# Substitutions in a nanobody designed against a PqqD family peptide chaperone

The target is the HPr-rel-A system PqqD family peptide chaperone from an unclassified Methylocaldum.

Target sequence: MTLRVVTLCSAARLKISPLWQDECVVFDAASCNTYAVPKLSAQILEMLQAEKELKTSTILAGINAKGDLDEQELIRVLDITLEEFQRLGLIEIIAS

Starting nanobody: DVQLVESGGGLVQPGGSLRLSCAASGRFFSLLPIGWFRQAPGKAREFVVAISSSGIIKDAVSLEGRFTISRDNAKNTVYLQINSLRPEDTAVYYCASRLIFSLTGDISVDDMRYWGQGTLVTVSS

In silico complex, binder last:
Amino acid sequence: MTLRVVTLCSAARLKISPLWQDECVVFDAASCNTYAVPKLSAQILEMLQAEKELKTSTILAGINAKGDLDEQELIRVLDITLEEFQRLGLIEIIAS
Amino acid sequence: DVQLVESGGGLVQPGGSLRLSCAASGRFFSLLPIGWFRQAPGKAREFVVAISSSGIIKDAVSLEGRFTISRDNAKNTVYLQINSLRPEDTAVYYCASRLIFSLTGDISVDDMRYWGQGTLVTVSS
Repeated sequence: MTLRVVTLCSAARLKISPLWQDECVVFDAASCNTYAVPKLSAQILEMLQAEKELKTSTILAGINAKGDLDEQELIRVLDITLEEFQRLGLIEIIAS
Repeated sequence: DVQLVESGGGLVQPGGSLRLSCAASGRFFSLLPIGWFRQAPGKAREFVVAISSSGIIKDAVSLEGRFTISRDNAKNTVYLQINSLRPEDTAVYYCASRLIFSLTGDISVDDMRYWGQGTLVTVSS
């Protein structure tokens, strides 16, 4: 896994609310866009709200804090989630 | 990985109805948003309607009223009921999914990560 540094885009102002069925709503006040995302994806955004920037290894450890999830599948989910967040302008990925 | 399998297509007369099914499977993505798209012969694939895992529905304005989407999360299956079928509804219907479902923006073919193989609906004139 290539180590990367991830940060919220400087303009992003997110409000995250839970829904049913492991789904969350993310409102971005900067763009006025609203998204439905999996709970795991919302956890990543919450971690980035709490910390200015995070290494991908730290994000992976945080979303699997109990260590009871399949790490290889979790790496795949993380990579896809970050790609989609970047495409939507919610995060930036900085090569380290 | 996520797998999507459509079923329920066939030949119908104008004014008829069909119910399409999209069965989804996969480990972490079993309750993902599901969208229906269609591609008529010689036309670009276009968005029809989508439903989030919690039941939030977004539809294409031009098709309002004839297409009803629902889901059974216990079966991880999404249904598309198509009523009052017209010849212009003839198309291959695809279900598709992605992790993030835009509630306020347009839903585009280019945004989808997972696709089914499609099911053909033919409405004879």

All structures and effects on binding described here are computed, not measured.

## S53K and T104S

The first candidate combines S53K in the binder's CDR2 with T104S in CDR3, and predicted affinity is essentially unchanged. K53 trades a side-chain hydrogen bond to target E23 for one to the backbone of target Q21. S104 retains a hydroxyl and still bonds to the backbone of target T34. The starting design remains the running best.

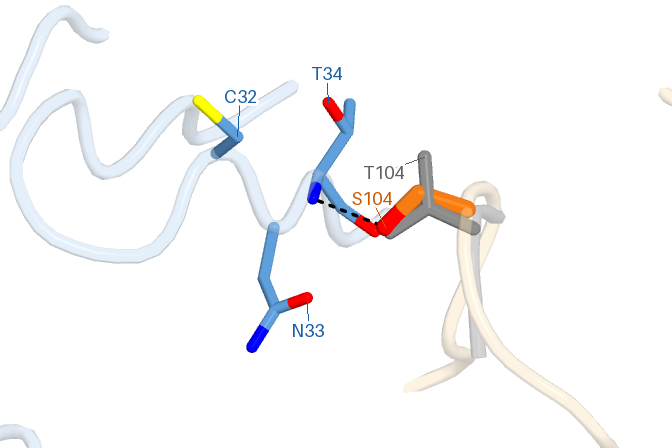
T104S beside target C32, N33 and T34, with the old side chain gray, the new one orange and target residues blue. The close-ups each come from a single predicted structure, whose polar contacts are dashed; the text goes by what most predictions agree on, which may be fewer bonds.

## D111R

With D111R in CDR3, predicted affinity falls sharply. D111 forms a salt bridge with target R87, whereas arginine only grazes target L88. Replacing an attractive charge with a repulsive one probably explains the fall, although binder S53, I100 and R113 also lose contacts.

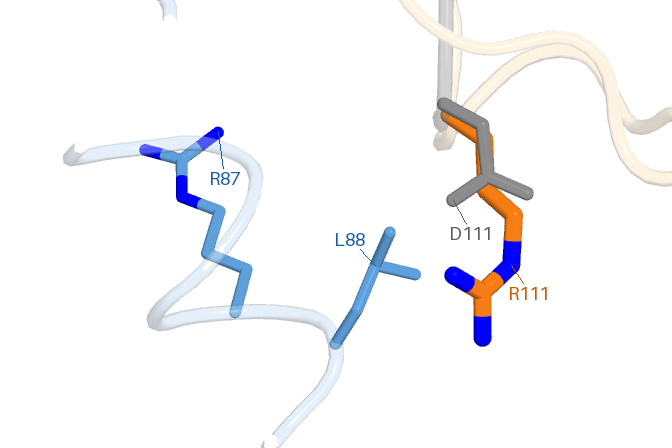
D111R with target R87 and L88.

## R98D and T104M

Pairing R98D and T104M in CDR3 causes a large fall in predicted affinity. In the running best, R98 forms a salt bridge with target E84, and T104 hydrogen-bonds to target T34. The candidate cannot be placed reliably, so its contacts are unknown. Aspartate might repel E84, and methionine lacks a hydroxyl, but neither effect is isolated.

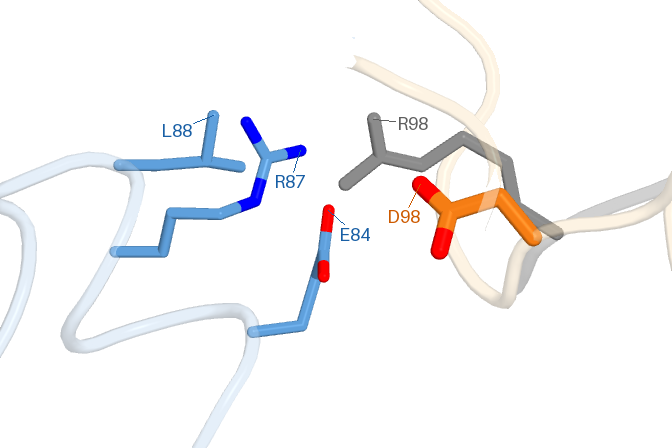
R98D with target E84, R87 and L88.

## L31Q and T104I

L31Q in CDR1 accompanies T104I in CDR3, and predicted affinity falls steeply. Either residue at position 31 merely brushes target Q21. I104 still rests against target T34 but loses the hydrogen bond, and binder I100 loses its backbone bond to target E84. The missing hydroxyl is a plausible cause, though L31Q may contribute.

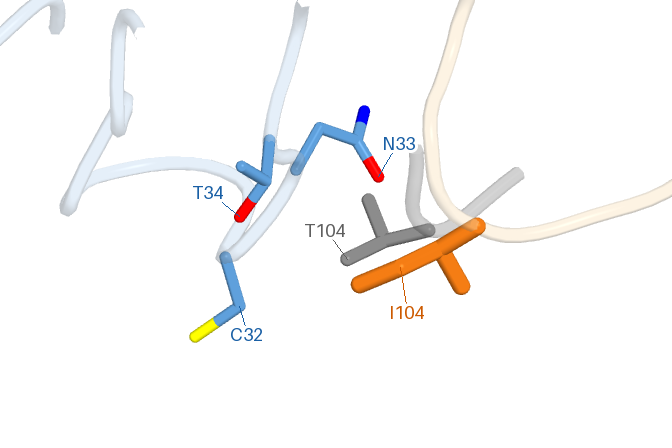
T104I beside target C32, N33 and T34.

## F28L

F28L in CDR1 makes predicted affinity rise, and this candidate becomes the running best. F28 lies against target L69, E73 and V77, while leucine makes only slight contact with L69 and V77. The contacts do not explain the gain; perhaps a smaller hydrophobic group fits more easily beside the target helix.

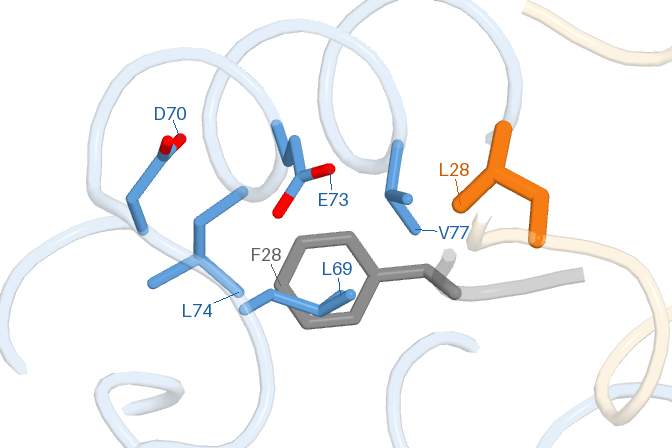
F28L with target L69, E73 and V77.

## T104A

When T104A is made in CDR3, predicted affinity falls far below that of the running best. Threonine both touches target T34 and hydrogen-bonds to its backbone, whereas alanine keeps no stable contact. This single substitution suggests that the target strand needs a polar partner here.

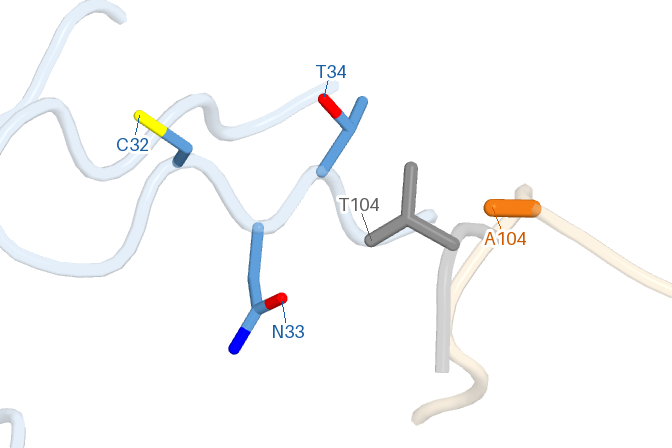
T104A beside target C32, N33 and T34.

## S54N and L99F

The candidate with S54N in CDR2 and L99F in CDR3 shows a large fall in predicted affinity. S54 touches target W20 and hydrogen-bonds to E23, while L99 nestles against target P38, I80 and T81. Either larger replacement could crowd its site, but no dependable model of the complex emerges to show this.

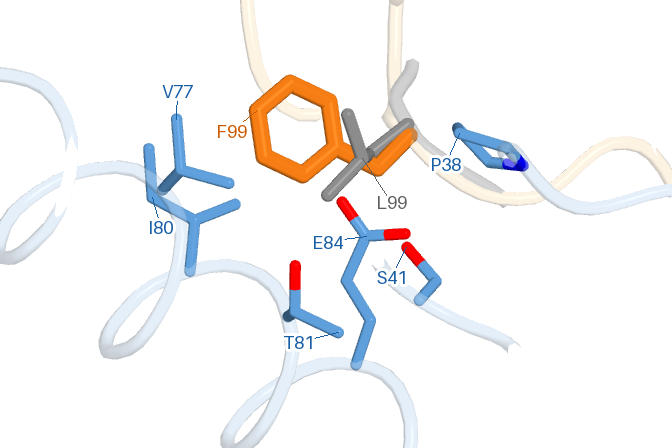
L99F with target P38, I80, T81 and E84.

## L103I and S108R

With L103I and S108R in CDR3, predicted affinity rises, and both are carried forward. I103 preserves leucine's contacts with target T34, Y35 and A36 and also reaches V25. Binder T104 gains a backbone-to-backbone bond with target T34, while binder S102 leaves target Y35. Position 108 has no lasting contact before or after. A better fit along the strand is plausible, but neither substitution is tested alone.

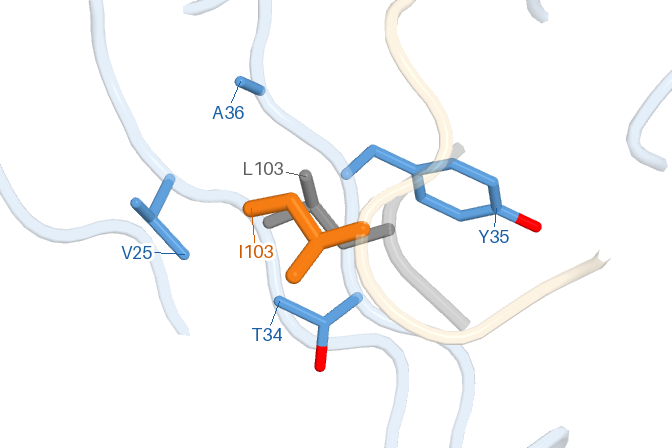
L103I with target V25, T34, Y35 and A36.

## R113L

Predicted affinity falls with R113L in CDR3. Arginine lies against target I80 and forms salt bridges with E83 and E84, whereas leucine only skims I80 and E84. This acidic helix face appears to favor a long, positive side chain. Binder D1 and R27 also lose salt bridges.

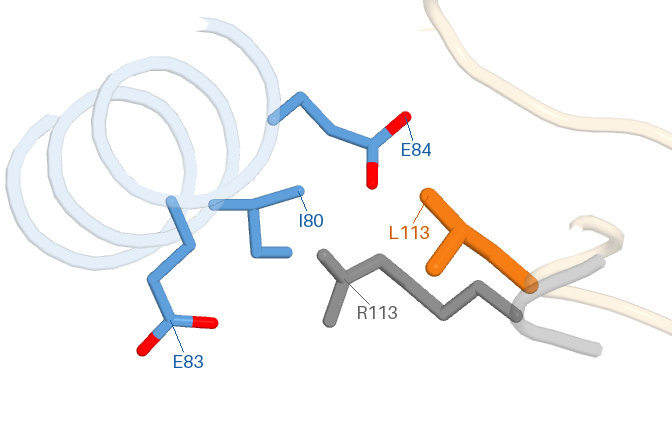
R113L with target I80, E83 and E84.

## S53A and F101M

S53A in CDR2 and F101M in CDR3 together bring a rise in predicted affinity and join the running best. A53 exchanges a side-chain hydrogen bond to target E23 for packing and keeps its backbone bond. M101 retains backbone pairing with target A36 but loses phenylalanine's packing there. Binder R27 and L28 gain contacts with target L69, E73 and R76, so the benefit may be partly indirect, and it cannot be assigned to one substitution.

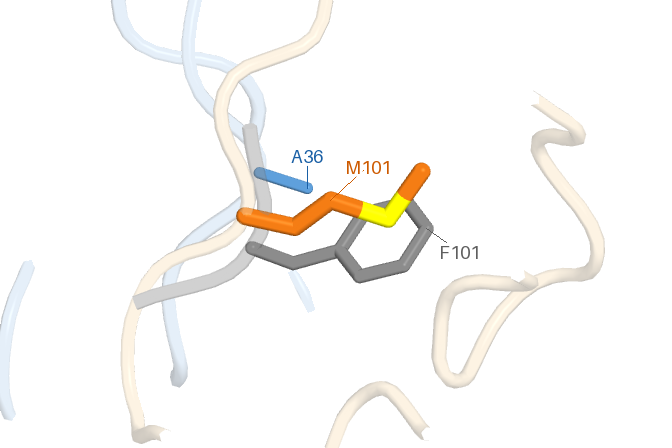
F101M beside target A36.

## S52D

After S52D in CDR2, predicted affinity falls sharply. Serine hydrogen-bonds to target E23, whereas aspartate puts a second negative charge beside that carboxylate. Repulsion is the likely cause, and binder D1 and R27 lose contacts as well.

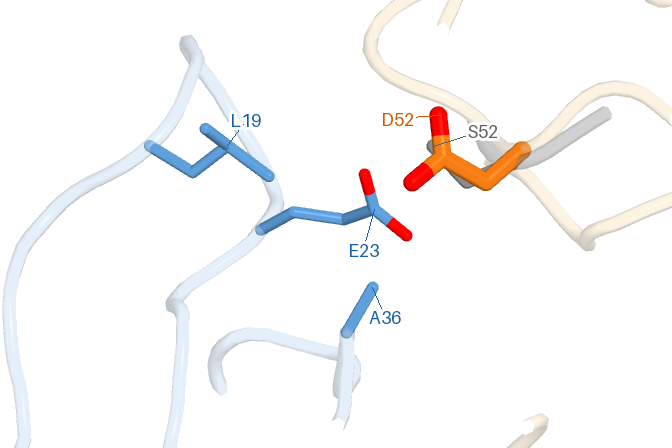
S52D with target L19, E23 and A36.

## R98S

R98S in CDR3 leaves predicted affinity about level and is not kept. A hydrogen bond replaces the salt bridge to target E84. Binder L99 and I100 lose backbone bonds to E84, while binder D111 gains one to target R87. Positive charge at position 98 thus seems dispensable when a polar contact remains.

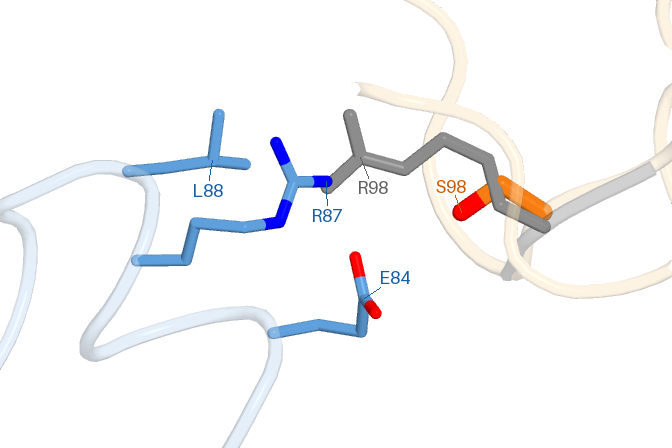
R98S with target E84, R87 and L88.

## T104N

Predicted affinity holds roughly steady with T104N in CDR3, so the running best stands. Asparagine gives up threonine's packing and backbone pairing with target T34, but it hydrogen-bonds to the backbones of target C32 and T34 and touches N33. An amide can apparently stand in for the hydroxyl.

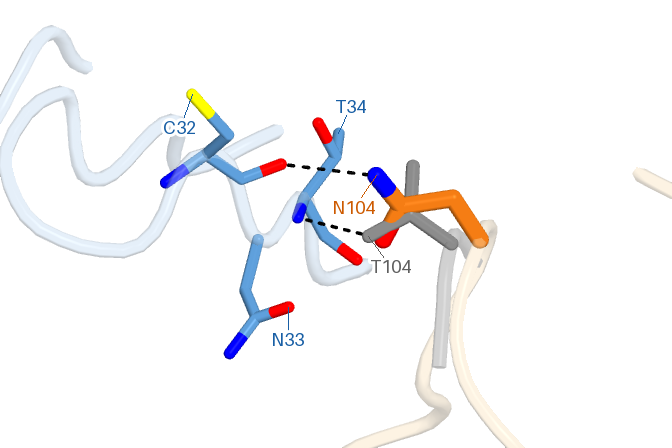
T104N beside target C32, N33 and T34.

## S102P and T104N

Combining S102P with T104N in CDR3 produces no clear change in predicted affinity, and neither is retained. S102 rests against target Y35, while proline only brushes T34 and Y35. N104 again bonds to the backbones of target C32 and T34. The serine's packing therefore seems to contribute little.

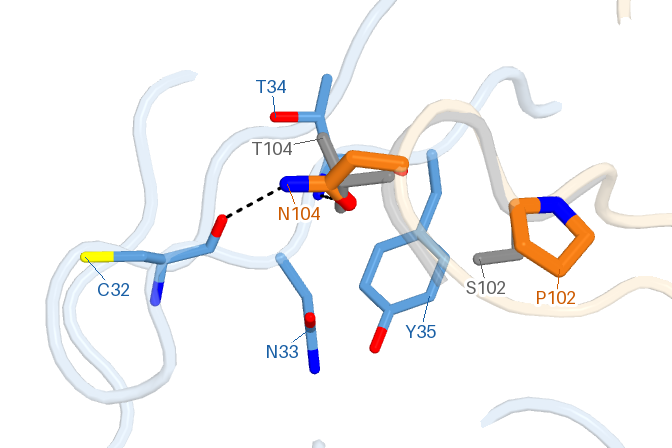
S102P and T104N with target C32, N33, T34 and Y35.

## T104N and R113T

When T104N is paired with R113T in CDR3, predicted affinity falls. N104 makes the same contacts as it does alone. T113 loses arginine's packing against target I80 and its salt bridges to E83 and E84, and binder L28 and F29 shed helix contacts. Because T104N alone is neutral, R113T is the probable cause.

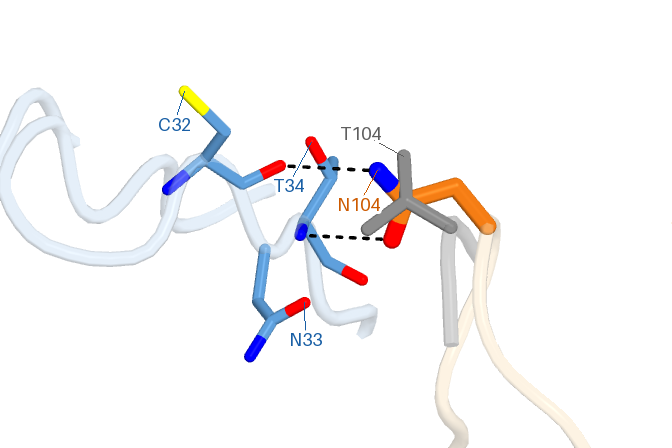
T104N with target C32, N33 and T34.

## R27I and S54Q

R27I in CDR1 with S54Q in CDR2 gives a steep fall in predicted affinity. R27 forms a salt bridge with target E73 and bonds to the backbone of target D68; isoleucine just grazes target V77. Q54 still touches target W20 and E23 but loses serine's hydrogen bonds to E23. Either loss of polar contacts could account for the result.

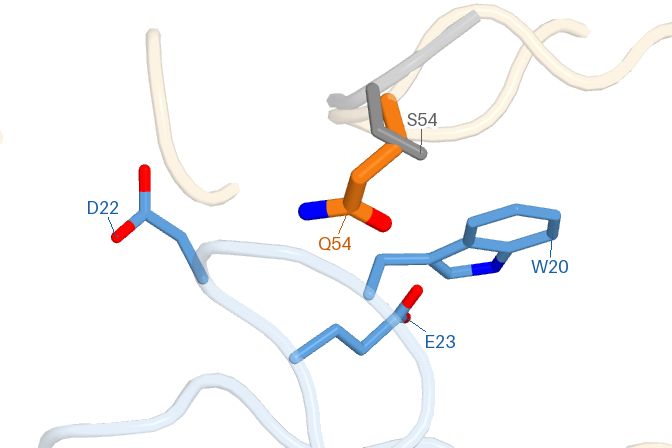
S54Q with target W20, D22 and E23, the old binder overlaid on the new pose.

## The final design and what the target favors

The overall best design carries F28L, S53A, F101M, L103I and S108R. Its modelled interface is confident, and its predicted affinity is far above that of the starting nanobody.

Final nanobody: DVQLVESGGGLVQPGGSLRLSCAASGRLFSLLPIGWFRQAPGKAREFVVAISASGIIKDAVSLEGRFTISRDNAKNTVYLQINSLRPEDTAVYYCASRLIMSITGDIRVDDMRYWGQGTLVTVSS

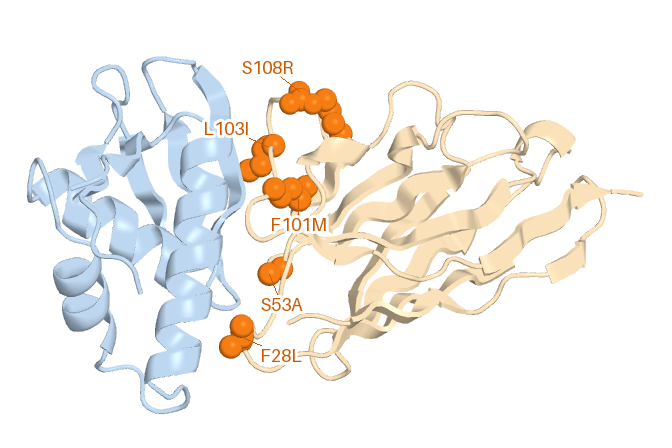
The whole final complex, with the target pale blue, the binder pale orange and side chains that differ from the start as orange spheres.

The predictions favor a CDR3 that pairs its backbone with target T34 and A36 and presents hydrophobic side chains at positions 99, 100 and 103. Binder I100, never varied, sits among target Y35, V37, F85 and L88. Position 104 suits a small hydrogen-bonding residue: threonine, serine or asparagine.

Around this core, they favor complementary charges, with binder R113 facing target E83 and E84 and, less certainly, binder R27 facing target E73. Serines at binder positions 52 and 54 supply hydrogen bonds to target E23. Leucine is preferred to phenylalanine at position 28, and position 98 accepts arginine or serine.

The predictions disfavor an acid at binder position 52, arginine at 111, uncharged replacements at 113 and nonpolar residues at 104. Larger residues at 54 or 99 and aspartate at 98 also look unfavorable, though that evidence comes only from paired substitutions.